Mutating a nanobody against the iron donor protein CyaY

The target was the iron donor protein CyaY from Porticoccus.

Target sequence: MTEIGFTQLADELMLSVEDAIEGSGLDIDYESTGGVLTLTIEAENSKVIVSRQRAMSQVWLAARSGGFYLDHHDQNWRCTTTGETFEALLNRVCREQGAGEQEVFERSNG

Starting nanobody, numbered sequentially along the chain: QVQLQESGGGLVQAGGSLRLSCAASGSLDNLLARGWYRQAPGKEREFVAGILGDGNLMYADSVKGRFTISRDNDTVYLQMNSLKPEDTAVYYCAARILEDDDDGDSEEYWGQGTQVTVSS

Modelled complex:
Amino acid sequence: MTEIGFTQLADELMLSVEDAIEGSGLDIDYESTGGVLTLTIEAENSKVIVSRQRAMSQVWLAARSGGFYLDHHDQNWRCTTTGETFEALLNRVCREQGAGEQEVFERSNG
Amino acid sequence: QVQLQESGGGLVQAGGSLRLSCAASGSLDNLLARGWYRQAPGKEREFVAGILGDGNLMYADSVKGRFTISRDNDTVYLQMNSLKPEDTAVYYCAARILEDDDDGDSEEYWGQGTQVTVSS
Repeated sequence: MTEIGFTQLADELMLSVEDAIEGSGLDIDYESTGGVLTLTIEAENSKVIVSRQRAMSQVWLAARSGGFYLDHHDQNWRCTTTGETFEALLNRVCREQGAGEQEVFERSNG
Repeated sequence: QVQLQESGGGLVQAGGSLRLSCAASGSLDNLLARGWYRQAPGKEREFVAGILGDGNLMYADSVKGRFTISRDNDTVYLQMNSLKPEDTAVYYCAARILEDDDDGDSEEYWGQGTQVTVSS
């Protein structure tokens, strides 16, 4: 993956998070500043942070349970340690941090 | 541009404690996170604990309640209590810093590692 291709894919992923939050109705605020996406889950005032590392072609996600690295593979972003897609990982950490049962990324209700 | 140096590793009996330190030199402007990872022989490097730039704390489930991360200026500490043989690993400190050129990319810097060995 080229650095230019990586940056576009990572930016699209991060924008998709914002769109998914807006569509979910969850009480999650987001702020994108300096290329870092910060989610605040209002129920617990807890944070999830998403950033990119172009040199490694990875997206990094920080949550209460840890720092996770994601590689782009076969049109998906996948966590290198758990194998989860980015969407599954984000849904899980948000649920763990107070977002409730509704998922940020809701494909089956689509 | 940023250099990290761990200290405080060693040999300790199960149930014991150690405190690791990670000193940083160079610029820590635009710091996103500081943290600790570990790697045991034959295993992949795994996250241990972290502090975000705003002070939010992160812990792997395997160390919650036993390890405490803290920061004092440029030095980050990992207080490790109730150590178990399973905690035996090389411990690495890391820093993630946003690049100055406003592309929104971050870079990750690593120390050289310090060995922690917990005997049964």

All structures and outcomes described here were computed from a structural model and have not been verified by measurement.

The first mutant was L52N+G104S. Binder L52 in CDR2 rested against target I49, while G104 in CDR3 grazed target G34, G35 and R52. Predicted affinity fell sharply. The model could not place this mutant reliably, so lost hydrophobic contact and a disturbed glycine turn were only possible explanations.

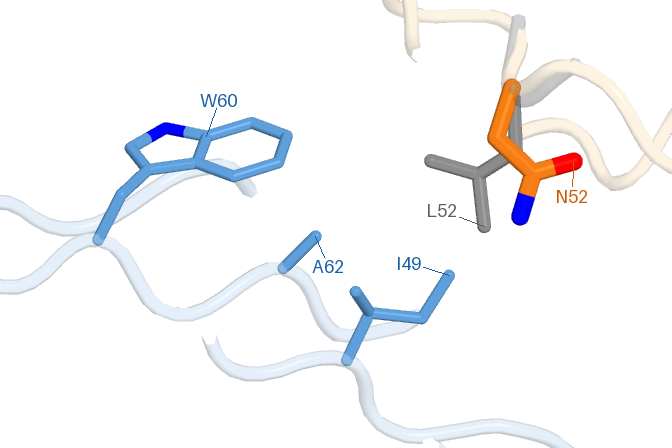
L52N laid onto the earlier pose near target I49, W60 and A62, with the old side chain gray, the new one orange and target residues blue. Each close-up shows one of several predicted models, with close polar atoms joined by dashes; some don't hold up in repeat predictions, and the text doesn't count them.

Y59F changed a CDR2 residue whose backbone hydrogen-bonded to the backbone of target R64. The mutation was predicted to strengthen binding, and this mutant became the current lead. F59 made the same bond, so the contacts did not explain the benefit of removing the hydroxyl.

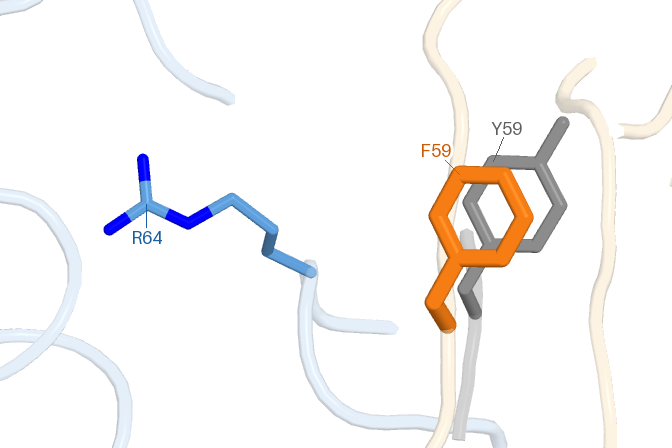
Y59F beside target R64.

L52W+D103Y replaced the leucine on target I49 and a CDR3 aspartate that had a backbone hydrogen bond with target R52 and a salt bridge with R54. The modelled interface deteriorated badly. W52 lay against target K47 and I49. Y103 kept the backbone bond and reached target T7 but lost the salt bridge, although binder D101 now paired with target R54. Either the added bulk or the lost charge could have been responsible.

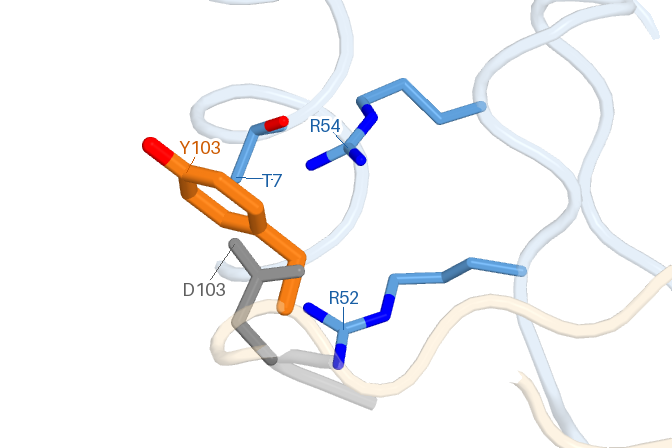
D103Y with target T7, R52 and R54.

In A33L+E108R, the original alanine touched target W60, and the glutamate lay against target Y69 and hydrogen-bonded to it. By the model, this mutant was much less likely to bind. No dependable pose emerged. Leucine may have crowded the tryptophan, or the longer, oppositely charged arginine may have fitted poorly beside the tyrosine.

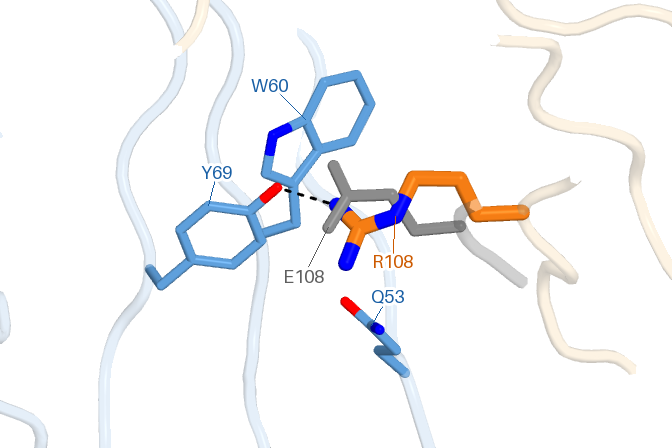
E108R with target Q53, W60 and Y69.

M58L altered a CDR2 methionine that stretched across target A62, A63 and R64. Predicted affinity fell. L58 retained only the contact with target R64, suggesting that a shorter, branched side chain could not follow this surface as flexible methionine did, despite being similarly hydrophobic.

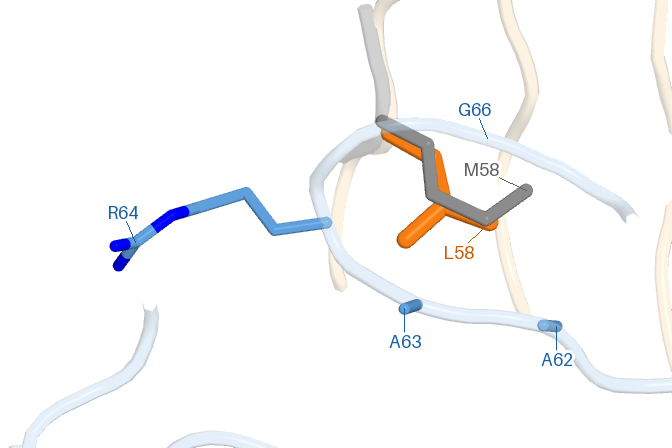
M58L with target A62, A63, R64 and G66.

R96W+L98Y introduced two aromatic rings into CDR3. Binder R96 had hydrogen-bonded to target Q53 and leaned on W60, while binder L98 touched target V36. The pair was predicted to weaken binding. Y98 covered target T33 and V36, and W96 stayed on target W60 but bonded to Y69 instead of Q53. Binder Y37 lost its hydrogen bond and packing with target Y69, so the new contacts may have come at the expense of better ones.

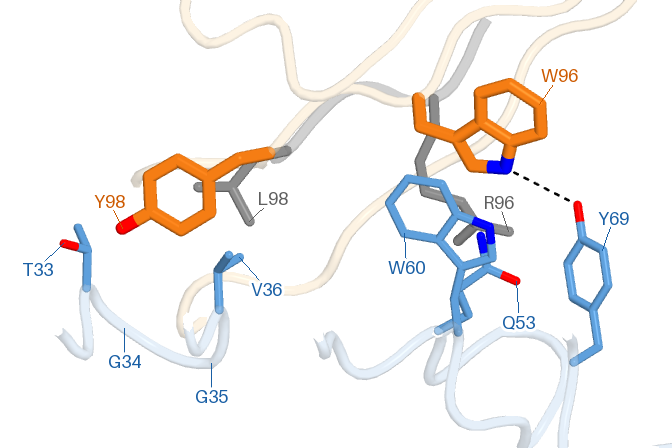
R96W+L98Y with target T33, V36, Q53, W60 and Y69.

F59Y+R96Y restored tyrosine at the backbone contact with target R64 and replaced the arginine engaging target Q53 and W60. Predicted affinity dropped steeply. Y59 now only brushed the target. Y96 rested on target W60 and bonded to Y69, while binder E108 switched from target Y69 to Q53. Both aromatics tried at position 96 thus seemed to displace a partner of that tyrosine, though the reversion probably also contributed here.

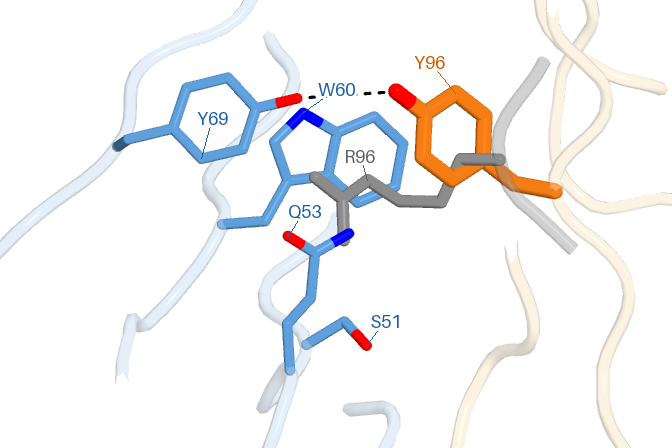
R96Y with target S51, Q53, W60 and Y69.

G53D+D54S changed neighbours in CDR2, where G53 had no lasting target contact and D54 only skimmed target K47. The modelled interface improved, and both mutations joined the current lead. S54 settled against target K47, D53 made no persistent contact, and binder A33 left target W60. The loop may have adopted a more suitable shape, but neither mutation could be credited alone.

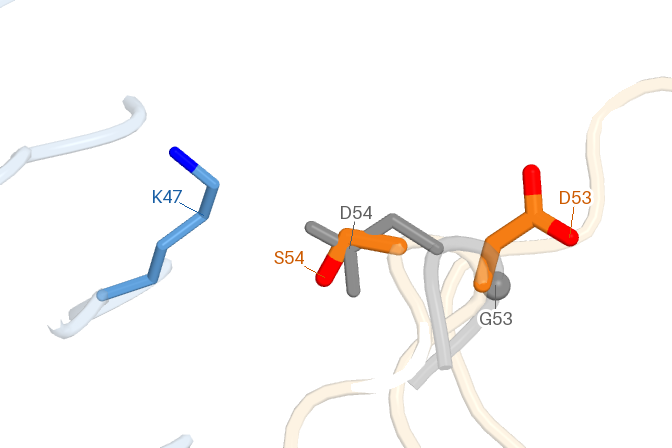
G53D+D54S near target K47.

L52V+D103N shortened the leucine on target I49 and neutralized the aspartate bonded to target R52 and R54. The combination was predicted to be very harmful. V52 still touched target I49, binder A33 returned to target W60, and N103 kept the backbone bond without the salt bridge. Because asparagine is close to aspartate in shape, lost charge was a plausible cause, although the smaller valine may also have mattered.

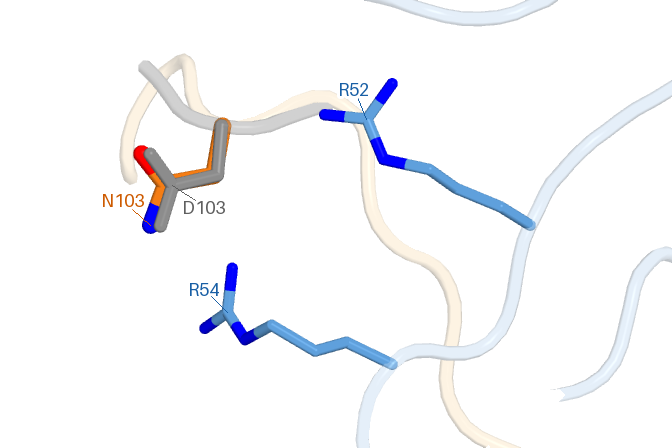
D103N with target R52 and R54.

S54N exchanged the serine lying against target K47 for an amide. The model judged binding less likely. N54 made only glancing contact with the lysine, while binder A33 regained target W60. These small shifts did not establish a cause.

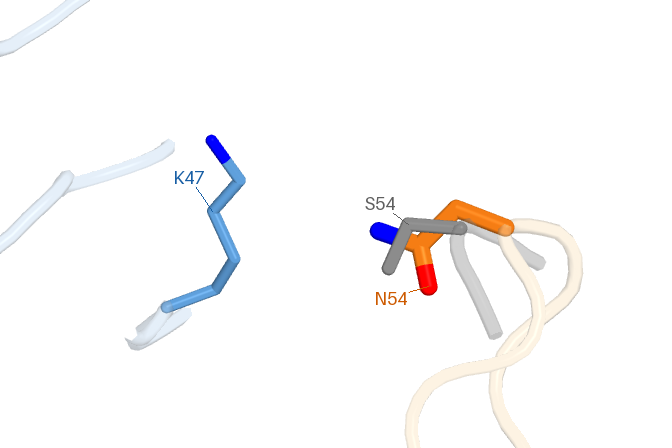
S54N beside target K47.

G104I+S106Y enlarged two CDR3 residues. G104 sat lightly against target G34, G35 and R52, whereas S106 hydrogen-bonded to target S51 and to the backbone of R52. A large fall in predicted affinity followed. The model found no convincing bound arrangement, perhaps because bulky side chains kept the loop from approaching the target strand.

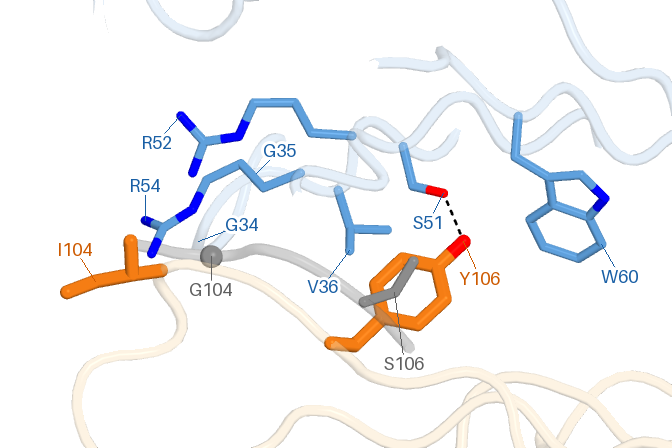
G104I+S106Y with target G34, G35, S51 and R52 among the surrounding residues.

S54Q placed a longer amide at the serine touching target K47. It was predicted to be harmless but brought no clear gain, so the current lead kept serine. Q54 had no stable target contact. Touching the lysine therefore seemed dispensable, and size alone could not explain the result with asparagine.

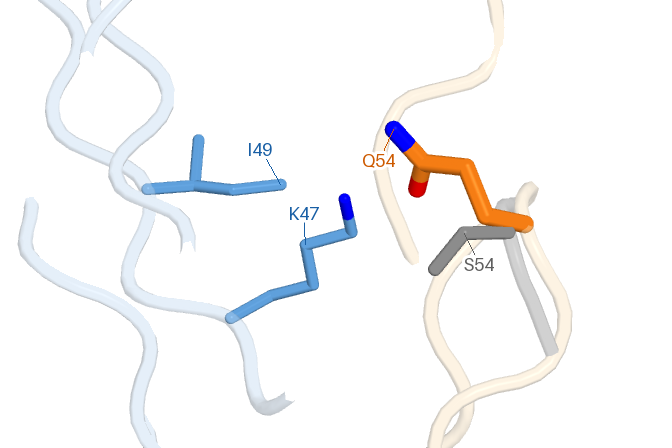
S54Q with target K47 and I49.

L32I+S106R changed the CDR1 leucine on target V36 and the serine bonded to target S51 and R52. This mutant was predicted to weaken binding greatly. I32 moved to target I49, and R106 had no settled partner. Although binder F47 gained target G67, salt bridges from binder D103 to target R54 and from binder D105 to target R52 disappeared. A long, positive side chain near two target arginines may have dislodged the acidic loop.

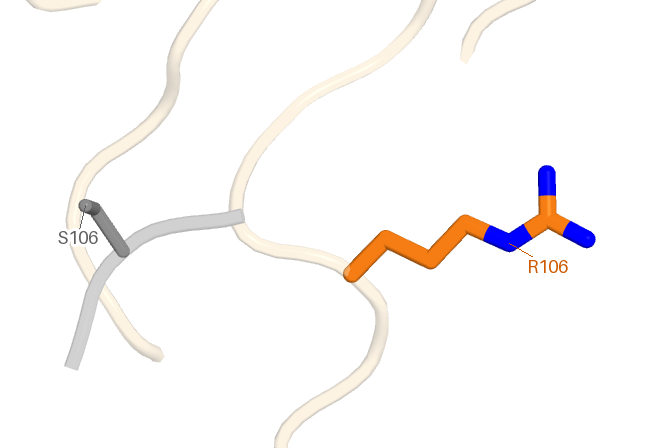
S106R with the old binder laid onto the new pose and no target residue near enough to draw.

N56Q+S106G lengthened a CDR2 residue resting on target K47 and removed the side chain of the serine bonded to target S51 and R52. Predicted affinity rose, making this the current lead. Q56 kept its packing and added a hydrogen bond to the backbone of target K47, while G106 bonded to target S51 and R52 through its own backbone. Binder Y37 gained a hydrogen bond to target W60, and binder F47 and L98 reached target G67 and T33, respectively. Glutamine's reach, a closer fit around glycine, or both could have helped.

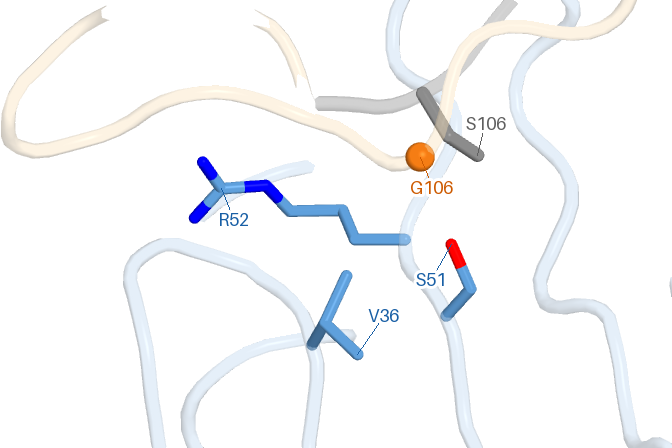
S106G with target V36, S51 and R52.

L98G removed the CDR3 side chain covering target T33 and V36. The modelled interface deteriorated severely. G98 scarcely reached target V36, and binder D103 lost its backbone bond to target R52 and its salt bridges with R52 and R54. The leucine probably both covered a nonpolar patch and braced the loop for its charged contacts.

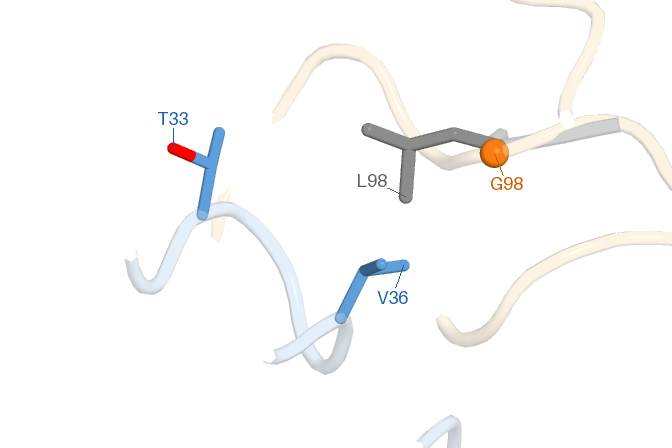
L98G with target T33 and V36.

M58D+E107L replaced the methionine spanning target A62, A63 and R64 and a CDR3 glutamate that grazed target Q53 and A55. The pair was predicted to be harmful. D58 touched target A63 and R64 but lost A62 and formed no salt bridge, while L107 found no regular partner. As with M58L, reduced coverage of this patch was a likely contributor.

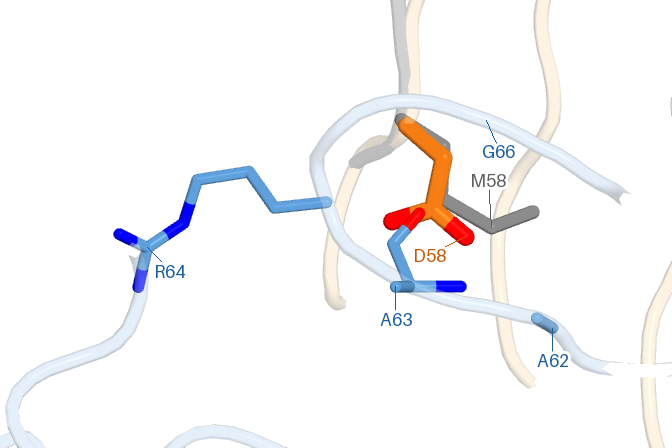
M58D with target A62, A63, R64 and G66.

The best design overall carried G53D+D54S+N56Q+Y59F+S106G. Its interface was modelled with confidence, and its predicted affinity was far above that of the starting nanobody.

Final sequence: QVQLQESGGGLVQAGGSLRLSCAASGSLDNLLARGWYRQAPGKEREFVAGILDSGQLMFADSVKGRFTISRDNDTVYLQMNSLKPEDTAVYYCAARILEDDDDGDGEEYWGQGTQVTVSS

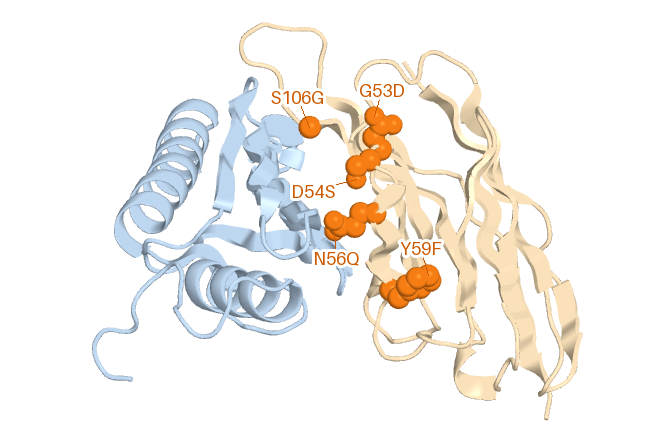
The final complex, with the target pale blue, the binder pale orange and side chains that differ from the start as orange spheres.

Against this target, the predictions favor an acidic CDR3 lying close along target S51 to R54. Binder E99, D103 and D105 supplied salt bridges to target R54, the two aspartates also pairing with R52, while glycines at binder positions 104 and 106 made backbone hydrogen bonds. They also favor well-fitted hydrophobic side chains: binder L32 and L98 on target V36, binder L52 on target I49, binder M58 across target A62 to R64, and binder F47 on target G66 and G67. Binder Y37, R96 and E108 provided packing and hydrogen bonds around target Q53, W60 and Y69, and binder Q56 and F59 bonded to the target backbone at K47 and R64.

The predictions disfavor removing the side chain of binder L98 or shortening M58. With less certainty, because the mutations came in pairs, they also argue against neutralizing binder D103, adding bulk at 104 or 106, placing an aromatic at 96, reversing the charge at 108, or replacing L52.